Minibinder design against a Bacteroidota molybdopterin oxidoreductase

The target is a molybdopterin oxidoreductase from Bacteroidota, possibly a single domain of it.

Target sequence: MHIGHYIELVHKGHQDLAEALRKVALHHVVEPDIVANCTMLATWSDQLVLDLQPFVDYYGEEKDREPDRMKSILFVKPRTGGMGLLRDLHDLWLMSNEAELCCLVLKMAAMGLGDEALLSACNTMEKQTKRQTAWLLTRIKSAAPQTLIAAE

Starting binder sequence: MSILEEVVENLDNPEKAEELFEEYLKENGIDTSEEAKKKFRNFYRSLFFFFFDDDDDDELFDEEEKEEIAEFLQEYFDLAVEVFKKLEKQ

Folding the sequences together gives this model.
Amino acid sequence: MHIGHYIELVHKGHQDLAEALRKVALHHVVEPDIVANCTMLATWSDQLVLDLQPFVDYYGEEKDREPDRMKSILFVKPRTGGMGLLRDLHDLWLMSNEAELCCLVLKMAAMGLGDEALLSACNTMEKQTKRQTAWLLTRIKSAAPQTLIAAE
Amino acid sequence: MSILEEVVENLDNPEKAEELFEEYLKENGIDTSEEAKKKFRNFYRSLFFFFFDDDDDDELFDEEEKEEIAEFLQEYFDLAVEVFKKLEKQ
């Protein structure tokens, strides 16, 4: 079964998203809603990582492994100013959407497998990831006119 | 009833929820100037997106969900106070 691959993708995706959210909060300290909301959304991803761990342990031990090719260097160098914030929000939104898509694929597989515990975890994760994506998109919408037209 | 408990009971009333959020910040020493109010609006709008999304319409929460929301609001409002206090010291 290849379901363990998608469980690991979603698990890793939320680990990476939590780290990225915290880095963006650290880099934009003059934007109080960015600091607070990115910190809180990171804790949501942390909890999802914990919730998925039993399923990673159960399903992931049988996967074909390849060396971990981390893209963890994203957000290593701070971006600043309005363009920096807009770019950071853009990248966070892409990460959250990828996690959301992987969760959907995993949810469909859980339904086919009949694993009700995994399906319940996917439903919770889908709801929370959807809210992360929605806030990021809304904040992008509010930032874009000021940044791209009025900027400095 | 605490301000946070009132916020939970008024999540479907955006104007009341915003007033309660501002009152919470004021009780914690955060100035409610016009500049601060602009930044509070971003926090308030975030509450809406944390509990509702565009696809599902506004929904009422049951009592168990309200308890979970109250715990979230406690953490969120305390973090907001901390962030605004740091900004005032700069």
């Amino acid at each position: 079964m290849h379901i363990g691959h998608y469980i690991e993708l979603v698990h890793k995706g939320h680990q990476d998203l939590a780290e990225a959210l915290r880095k963006v909060a650290l880099h934009h300290v003059v934007e109080p809603d960015i600091v607070a909301n990115c910190t809180m959304l990171a804790t949501w991803s942390d909890q999802l990582v914990l919730d998925l761990q039993p399923f990673v342990d159960y399903y992931g031990e049988e996967k074909d492994r390849e060396p971990d090719r981390m893209k963890s260097i994203l957000f290593v160098k701070p971006r600043t100013g309005g363009m920096g914030l807009l770019r950071d929000l853009h990248d966070l939104w892409l990460m959250s959407n990828e996690a959301e898509l992987c969760c959907l694929v995993l949810k469909m597989a859980a339904m086919g497998l009949g694993d009700e515990a995994l399906l319940s975890a996917c439903n919770t994760m889908e709801k929370q990831t959807k809210r992360q994506t929605a806030w990021l998109l809304t904040r992008i919408k509010s930032a874009a006119p000021q940044t791209l037209i009025a900027a400095e | 009833m605490s301000i946070l408990e009132e916020v939970v009971e008024n999540l479907d009333n955006p104007e009341k929820a915003e007033e309660l959020f501002e009152e919470y910040l004021k009780e914690n020493g955060i100035d409610t100037s016009e500049e601060a109010k602009k930044k509070f609006r971003n926090f308030y709008r975030s509450l809406f997106f944390f509990f509702f999304d565009d696809d599902d319409d506004d929904e009422l929460f049951d009592e168990e969900e309200k308890e979970e929301i109250a715990e979230f609001l406690q953490e969120y409002f305390d973090l907001a106070v901390e962030v605004f206090k740091k900004l005032e010291k700069q």

All structures and effects described here come from computational prediction, and none has been measured.

The first candidate carries F51M in the binder's third helix. The starting design has no reliable placement on the target, so F51 has no assignable partners. Were the binder to take on F51M, the predicted result would be a loss of binding. The placement stays uncertain, leaving no contacts to explain the decline, and the starting sequence remains the working design.

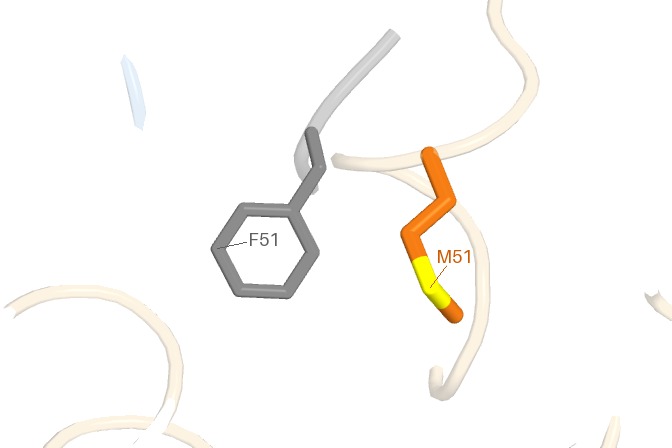
F51M, with the old binder laid onto the new pose, the old side chain gray and the new one orange; target residues, blue in the close-ups, are too distant to appear here. Throughout, dashed lines are the polar contacts of just the one model drawn; the text goes by what most predictions agree on, which may be fewer bonds.

F72H changes the binder's fourth helix, where the partners of F72 are likewise unknown. In this variant, predicted recognition of the target is poorer than in the working design. Again no dependable pose emerges. The more polar ring may be a worse fit, but no contacts can confirm this, and F72 stays.

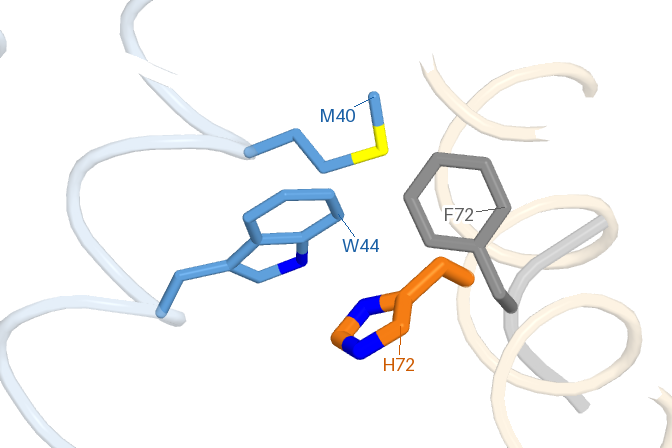
F72H with target residues M40 and W44.

L87K replaces a leucine, also without assignable partners, near the end of the fourth helix. If L87K is made, binding is likely to be far better. The binder now settles into a defined position, yet K87 makes no consistent contact with the target, so the contacts do not explain the gain. Removing an exposed hydrophobic side chain may discourage competing orientations. This candidate becomes the working design.

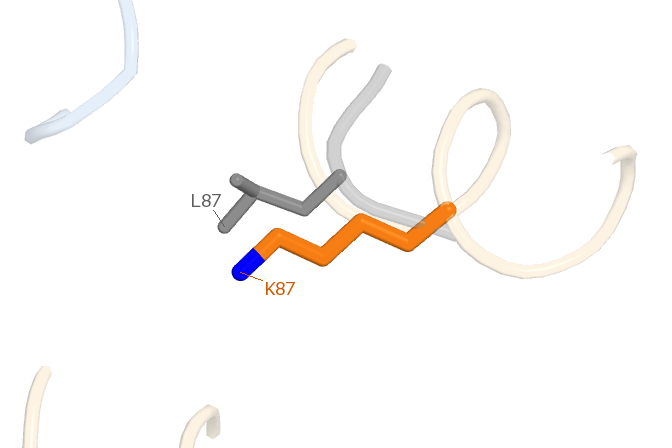
L87K, with the old binder laid onto the new pose and no target residue near enough to draw.

S46A removes a hydroxyl from the third helix, where the binder's S46 hydrogen-bonds to target N37. With S46A, the expected result would be a large loss of binding. The binder no longer finds a reliable position. Alanine keeps the small size but cannot make the side-chain bond, which suggests that this polar pairing helps align the helix. S46 is retained.

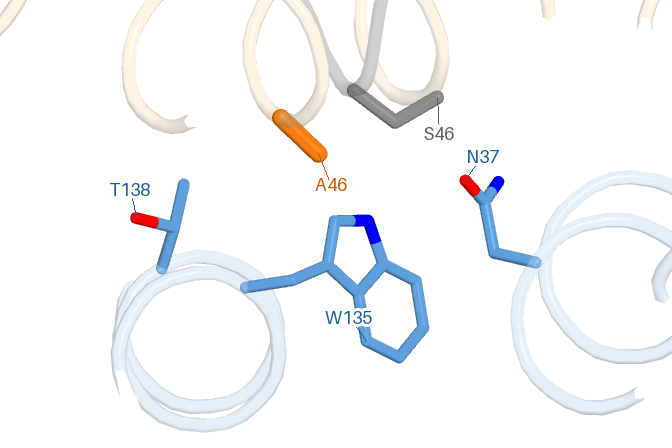
S46A with target residues N37, W135 and T138.

K39S shortens a third-helix lysine that forms a salt bridge with target E31. In the K39S variant, modelled recognition is greatly improved over the working design. The serine only grazes target P32 and D33, and binder E75 stops packing against target A36. Binder N42, however, now rests against target D33 and R139 and hydrogen-bonds to S142. The long lysine may have kept the helix from seating well, at a cost greater than its salt bridge repaid. K39S is carried forward.

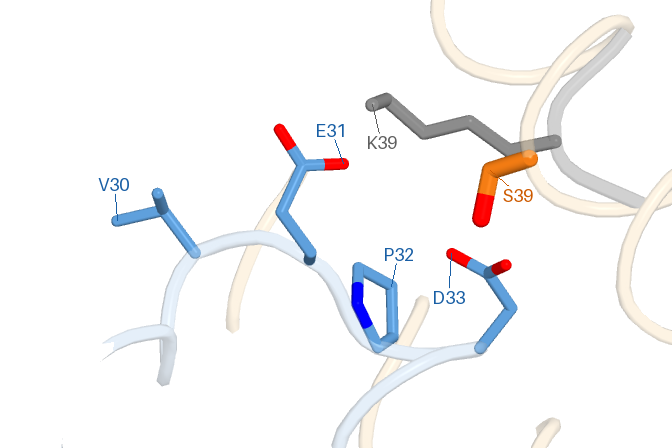
K39S with target residues V30, E31, P32 and D33.

F50L alters a third-helix ring that lies against target N37, M40, L41, W44 and W135, a largely hydrophobic patch. If it is made, binding is likely to be comparable. Leucine keeps the packing on W44 and makes a backbone hydrogen bond to target R131, while binder F43 loses touch with target D33 and A36. The new bond may offset the reduced packing. The working design keeps F50.

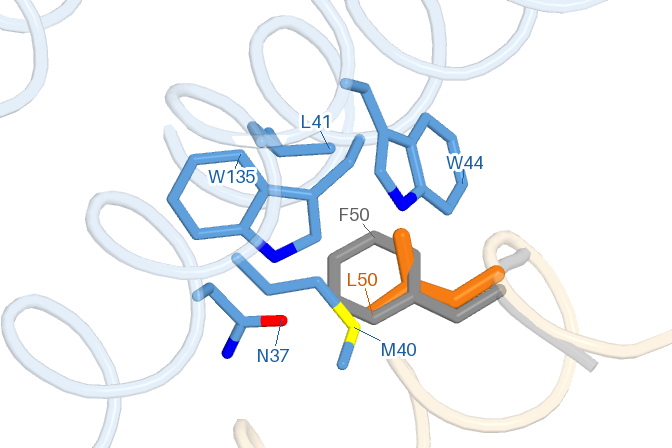
F50L with target residues N37, M40, L41, W44 and W135.

F49I/F52L exchanges two binder rings for aliphatic side chains. F49, in the third helix, packs against target A134, W135 and T138, and F52, in the following loop, just brushes R131. Were the binder to take on both, the predicted result would be an improvement in binding. I49 keeps the old partners and adds R131, and binder I49, F50 and L52 all make backbone hydrogen bonds to that arginine. Binder K87 gains a hydrogen bond to the backbone of target V30, although F43 leaves target D33. Smaller side chains plausibly let the end of the helix approach R131, but neither mutation can be credited alone. Both enter the working design.

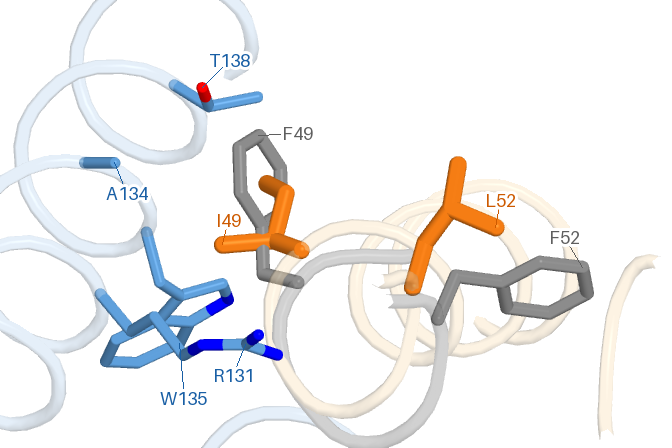
F49I/F52L with target residues R131, A134, W135 and T138.

D53E lengthens an acidic side chain in the same loop, where D53 forms a salt bridge with target K127. In this variant, computed recognition is about equal to that of the working design. Glutamate reaches both K127 and R131, but binder I49 no longer packs on R131. The changes may cancel, and either acid appears to suit this basic spot. D53 stays.

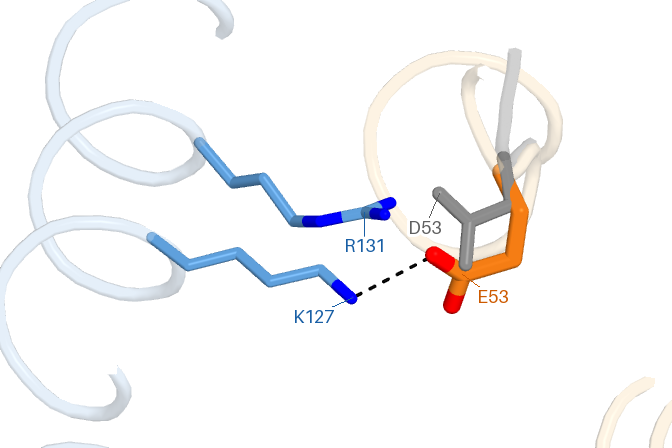
D53E with target residues K127 and R131.

N42D puts a charge on the third-helix residue that packs against target D33 and R139 and hydrogen-bonds to S142. If N42D is made, binding is likely to be little changed. The aspartate keeps the hydrogen bond and forms a salt bridge with R139, but also sits near the negative D33. Binder K38 gains a bond to target S142 while approaching the positive R139, and F43 loses target A36. Attraction and repulsion probably balance at this site of mixed charge, and the mutation is not adopted.

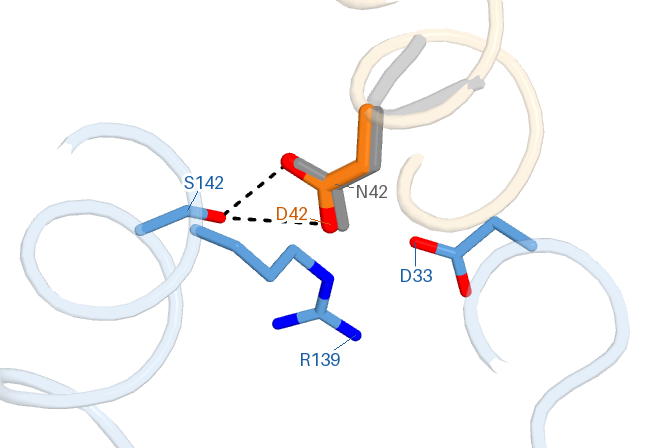
N42D with target residues D33, R139 and S142.

F50L is next applied to the design containing I49 and L52, in which F50 covers its hydrophobic patch and also bonds through its backbone to target R131. The expected result is essentially no change in binding. Leucine keeps that bond and packs on target L41, W44 and R131, while binder I49 loses its packing on R131. A sizeable nonpolar side chain seems sufficient here, aromatic or not. F50 remains.

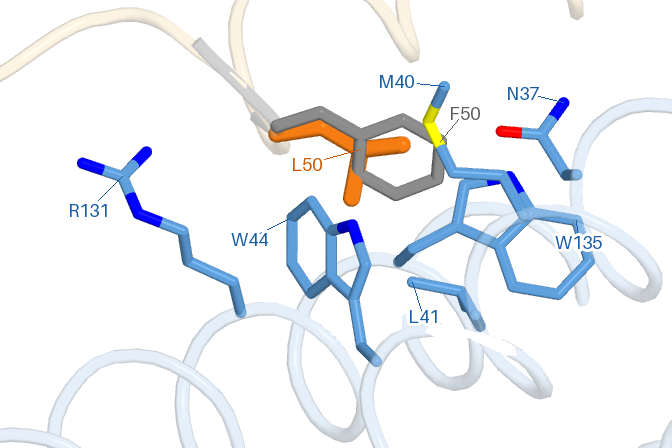
F50L with target residues N37, M40, L41, W44, R131 and W135.

F43H/F50D makes two third-helix positions polar. F43 rests on target A36, and F50 fills the patch around target M40, W44 and W135. In this variant, predicted recognition is far poorer than in the working design. H43 hydrogen-bonds to target N37, but D50 abandons the patch and the bond to R131, making only glancing contact with A134 and T138. Binder I49 also stops packing on R131. A carboxylate is costly to bury among nonpolar groups and is a plausible cause, though H43 may contribute. Neither mutation is kept.

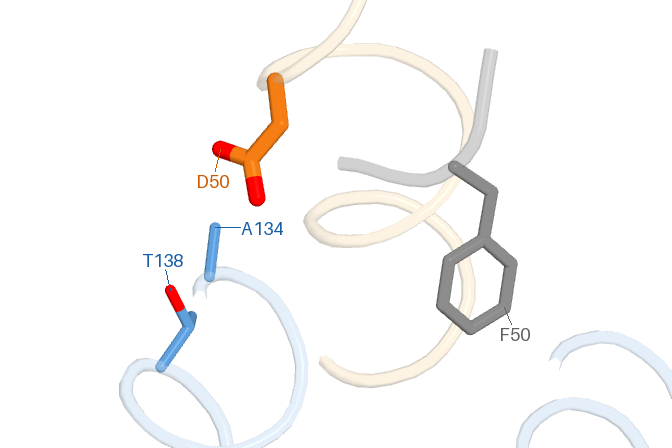
F50D with target residues A134 and T138.

R45N shortens a third-helix arginine that leans on target T138. If R45N is made, binding is likely to be comparable. Asparagine scarcely reaches T138, suggesting that neither this packing nor the positive charge contributes much. The working design is unchanged.

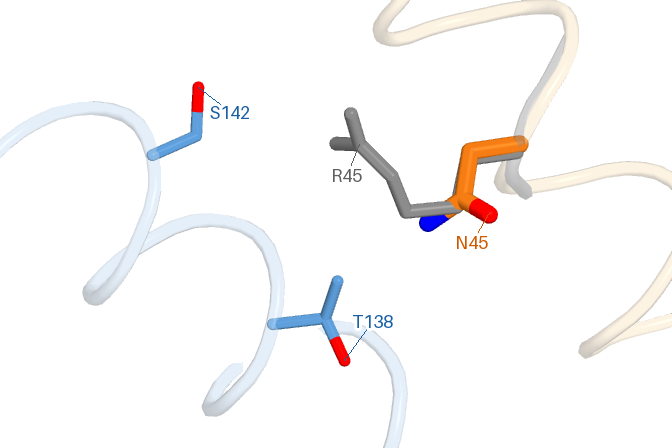
R45N with target residues T138 and S142.

Y76H changes a fourth-helix ring that packs against target P32 and D33. Were the binder to take it on, the modelled result would be a loss of binding. Histidine touches the same residues, and binder A80 gains contact with P32, but F43 leaves target A36 and K87 loses its bond to target V30. The smaller ring may let the helix shift, loosening contacts elsewhere. Y76 is retained.

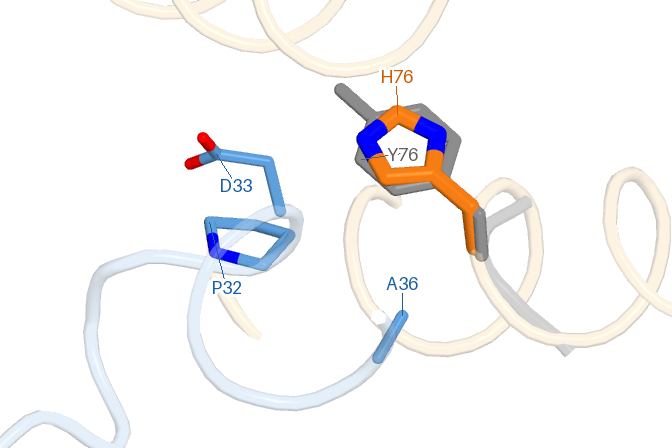
Y76H with target residues P32, D33 and A36.

I49V/E75N trims a side chain on each of the binder's contacting helices. I49 packs on target R131, A134, W135 and T138 and bonds through its backbone to R131, while E75 only skims target A36 and T39. In this variant, recognition is predicted to be poorer. V49 retains just A134 and W135, N75 still skims A36, and binder F43 loses A36. The reduced reach of valine is the more evident explanation, although the effects cannot be separated. The pair is dropped.

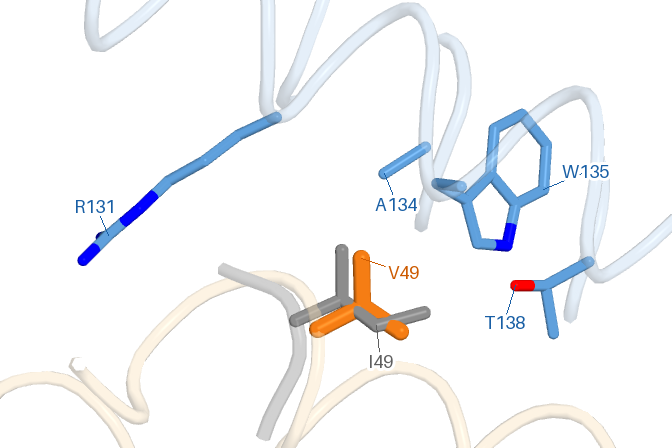
I49V with target residues R131, A134, W135 and T138.

L11N/Y76Q replaces a binder loop leucine that has no regular target contact, together with the tyrosine lying on target P32 and D33. If both mutations are made, binding is likely to be far poorer. No reliable placement survives. Losing the ring over P32 would agree with the histidine result, but L11N could also disturb the binder's own fold. Neither is carried forward.

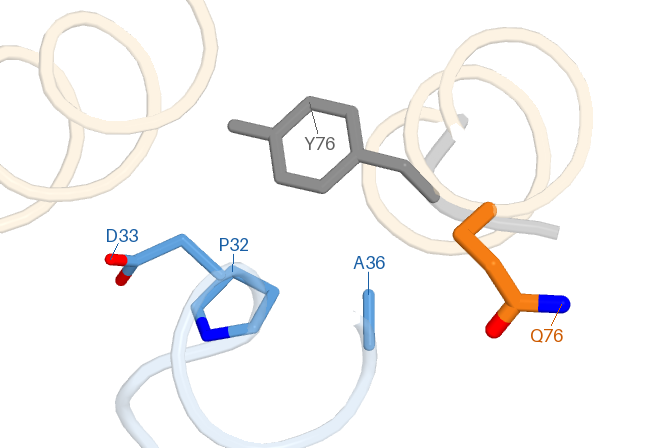
Y76Q with target residues P32, D33 and A36.

K89S affects the tip of the fourth helix, where K89 makes no lasting contact with the target. With K89S, the expected result would be no real change in binding. Serine is equally uninvolved, as befits a position outside the interface. K89 stays.

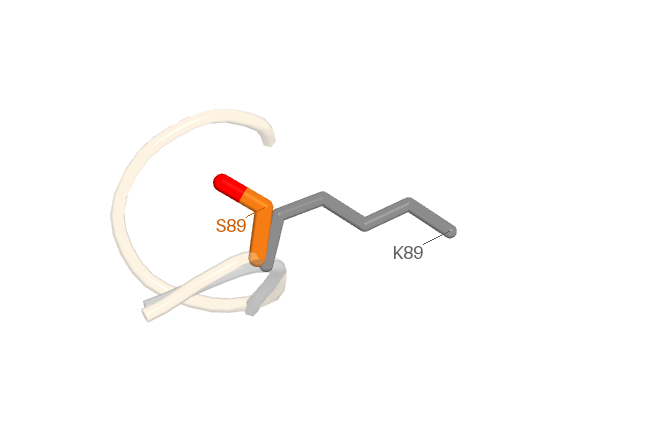
K89S, with no target residue near enough to draw.

N42Y places a large ring where the binder's asparagine meets target D33 and R139 and hydrogen-bonds to S142. In this variant, computed recognition roughly equals that of the working design. Tyrosine packs on the same residues without the hydrogen bond, and binder E35 no longer lies near the like-charged target E31. Packing may compensate for the lost bond, and N42 is kept.

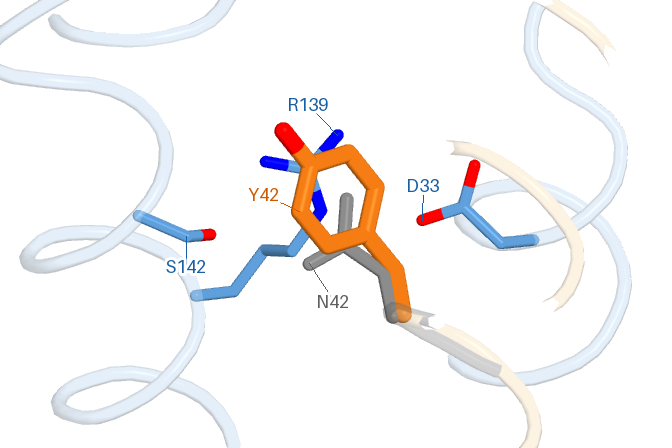
N42Y with target residues D33, R139 and S142.

The best design overall is therefore K39S/F49I/F52L/L87K. It has a confidently modelled interface and is predicted to bind far better than the starting sequence.

Final binder sequence: MSILEEVVENLDNPEKAEELFEEYLKENGIDTSEEAKKSFRNFYRSLFIFFLDDDDDDELFDEEEKEEIAEFLQEYFDLAVEVFKKKEKQ

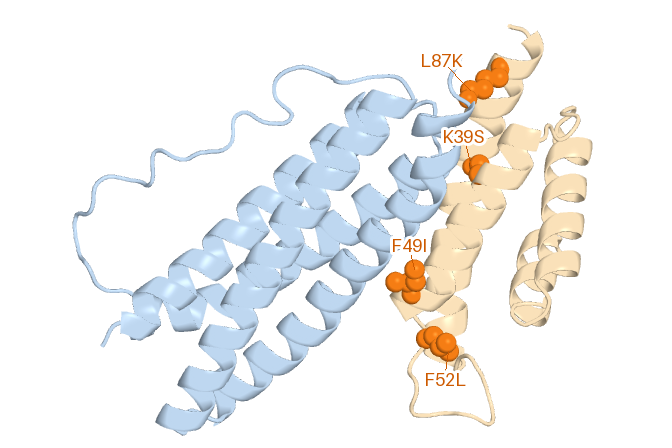
The final complex, with the target pale blue, the binder pale orange and the side chains that differ from the start as orange spheres.

Against this target, the predictions favor an interface carried by the binder's third and fourth helices. On the third, they favor serine at 46 to pair with target N37, phenylalanine or leucine at 50 for the patch around target W44, and phenylalanine over methionine at 51, beside target M40. Isoleucine at 49 with leucine at 52 suits backbone bonding to target R131, and an acid at 53 complements target K127. Serine is preferred to lysine at 39. On the fourth helix, they favor F72 against target A36, N37 and M40, Y76 over target P32 and D33, and lysine at 87 near target V30. Binder L79, V83 and F84 add untested nonpolar packing around P32.

Binder positions 42, 45 and 89 tolerate the substitutions tried, and added salt bridges bring no predicted gain. The predictions argue against removing the hydroxyl at 46 or replacing the rings at 72 and 76 with histidine. Less certainly, since these mutations come in pairs, they also disfavor an acid at 50, a shorter side chain than isoleucine at 49 and glutamine at 76.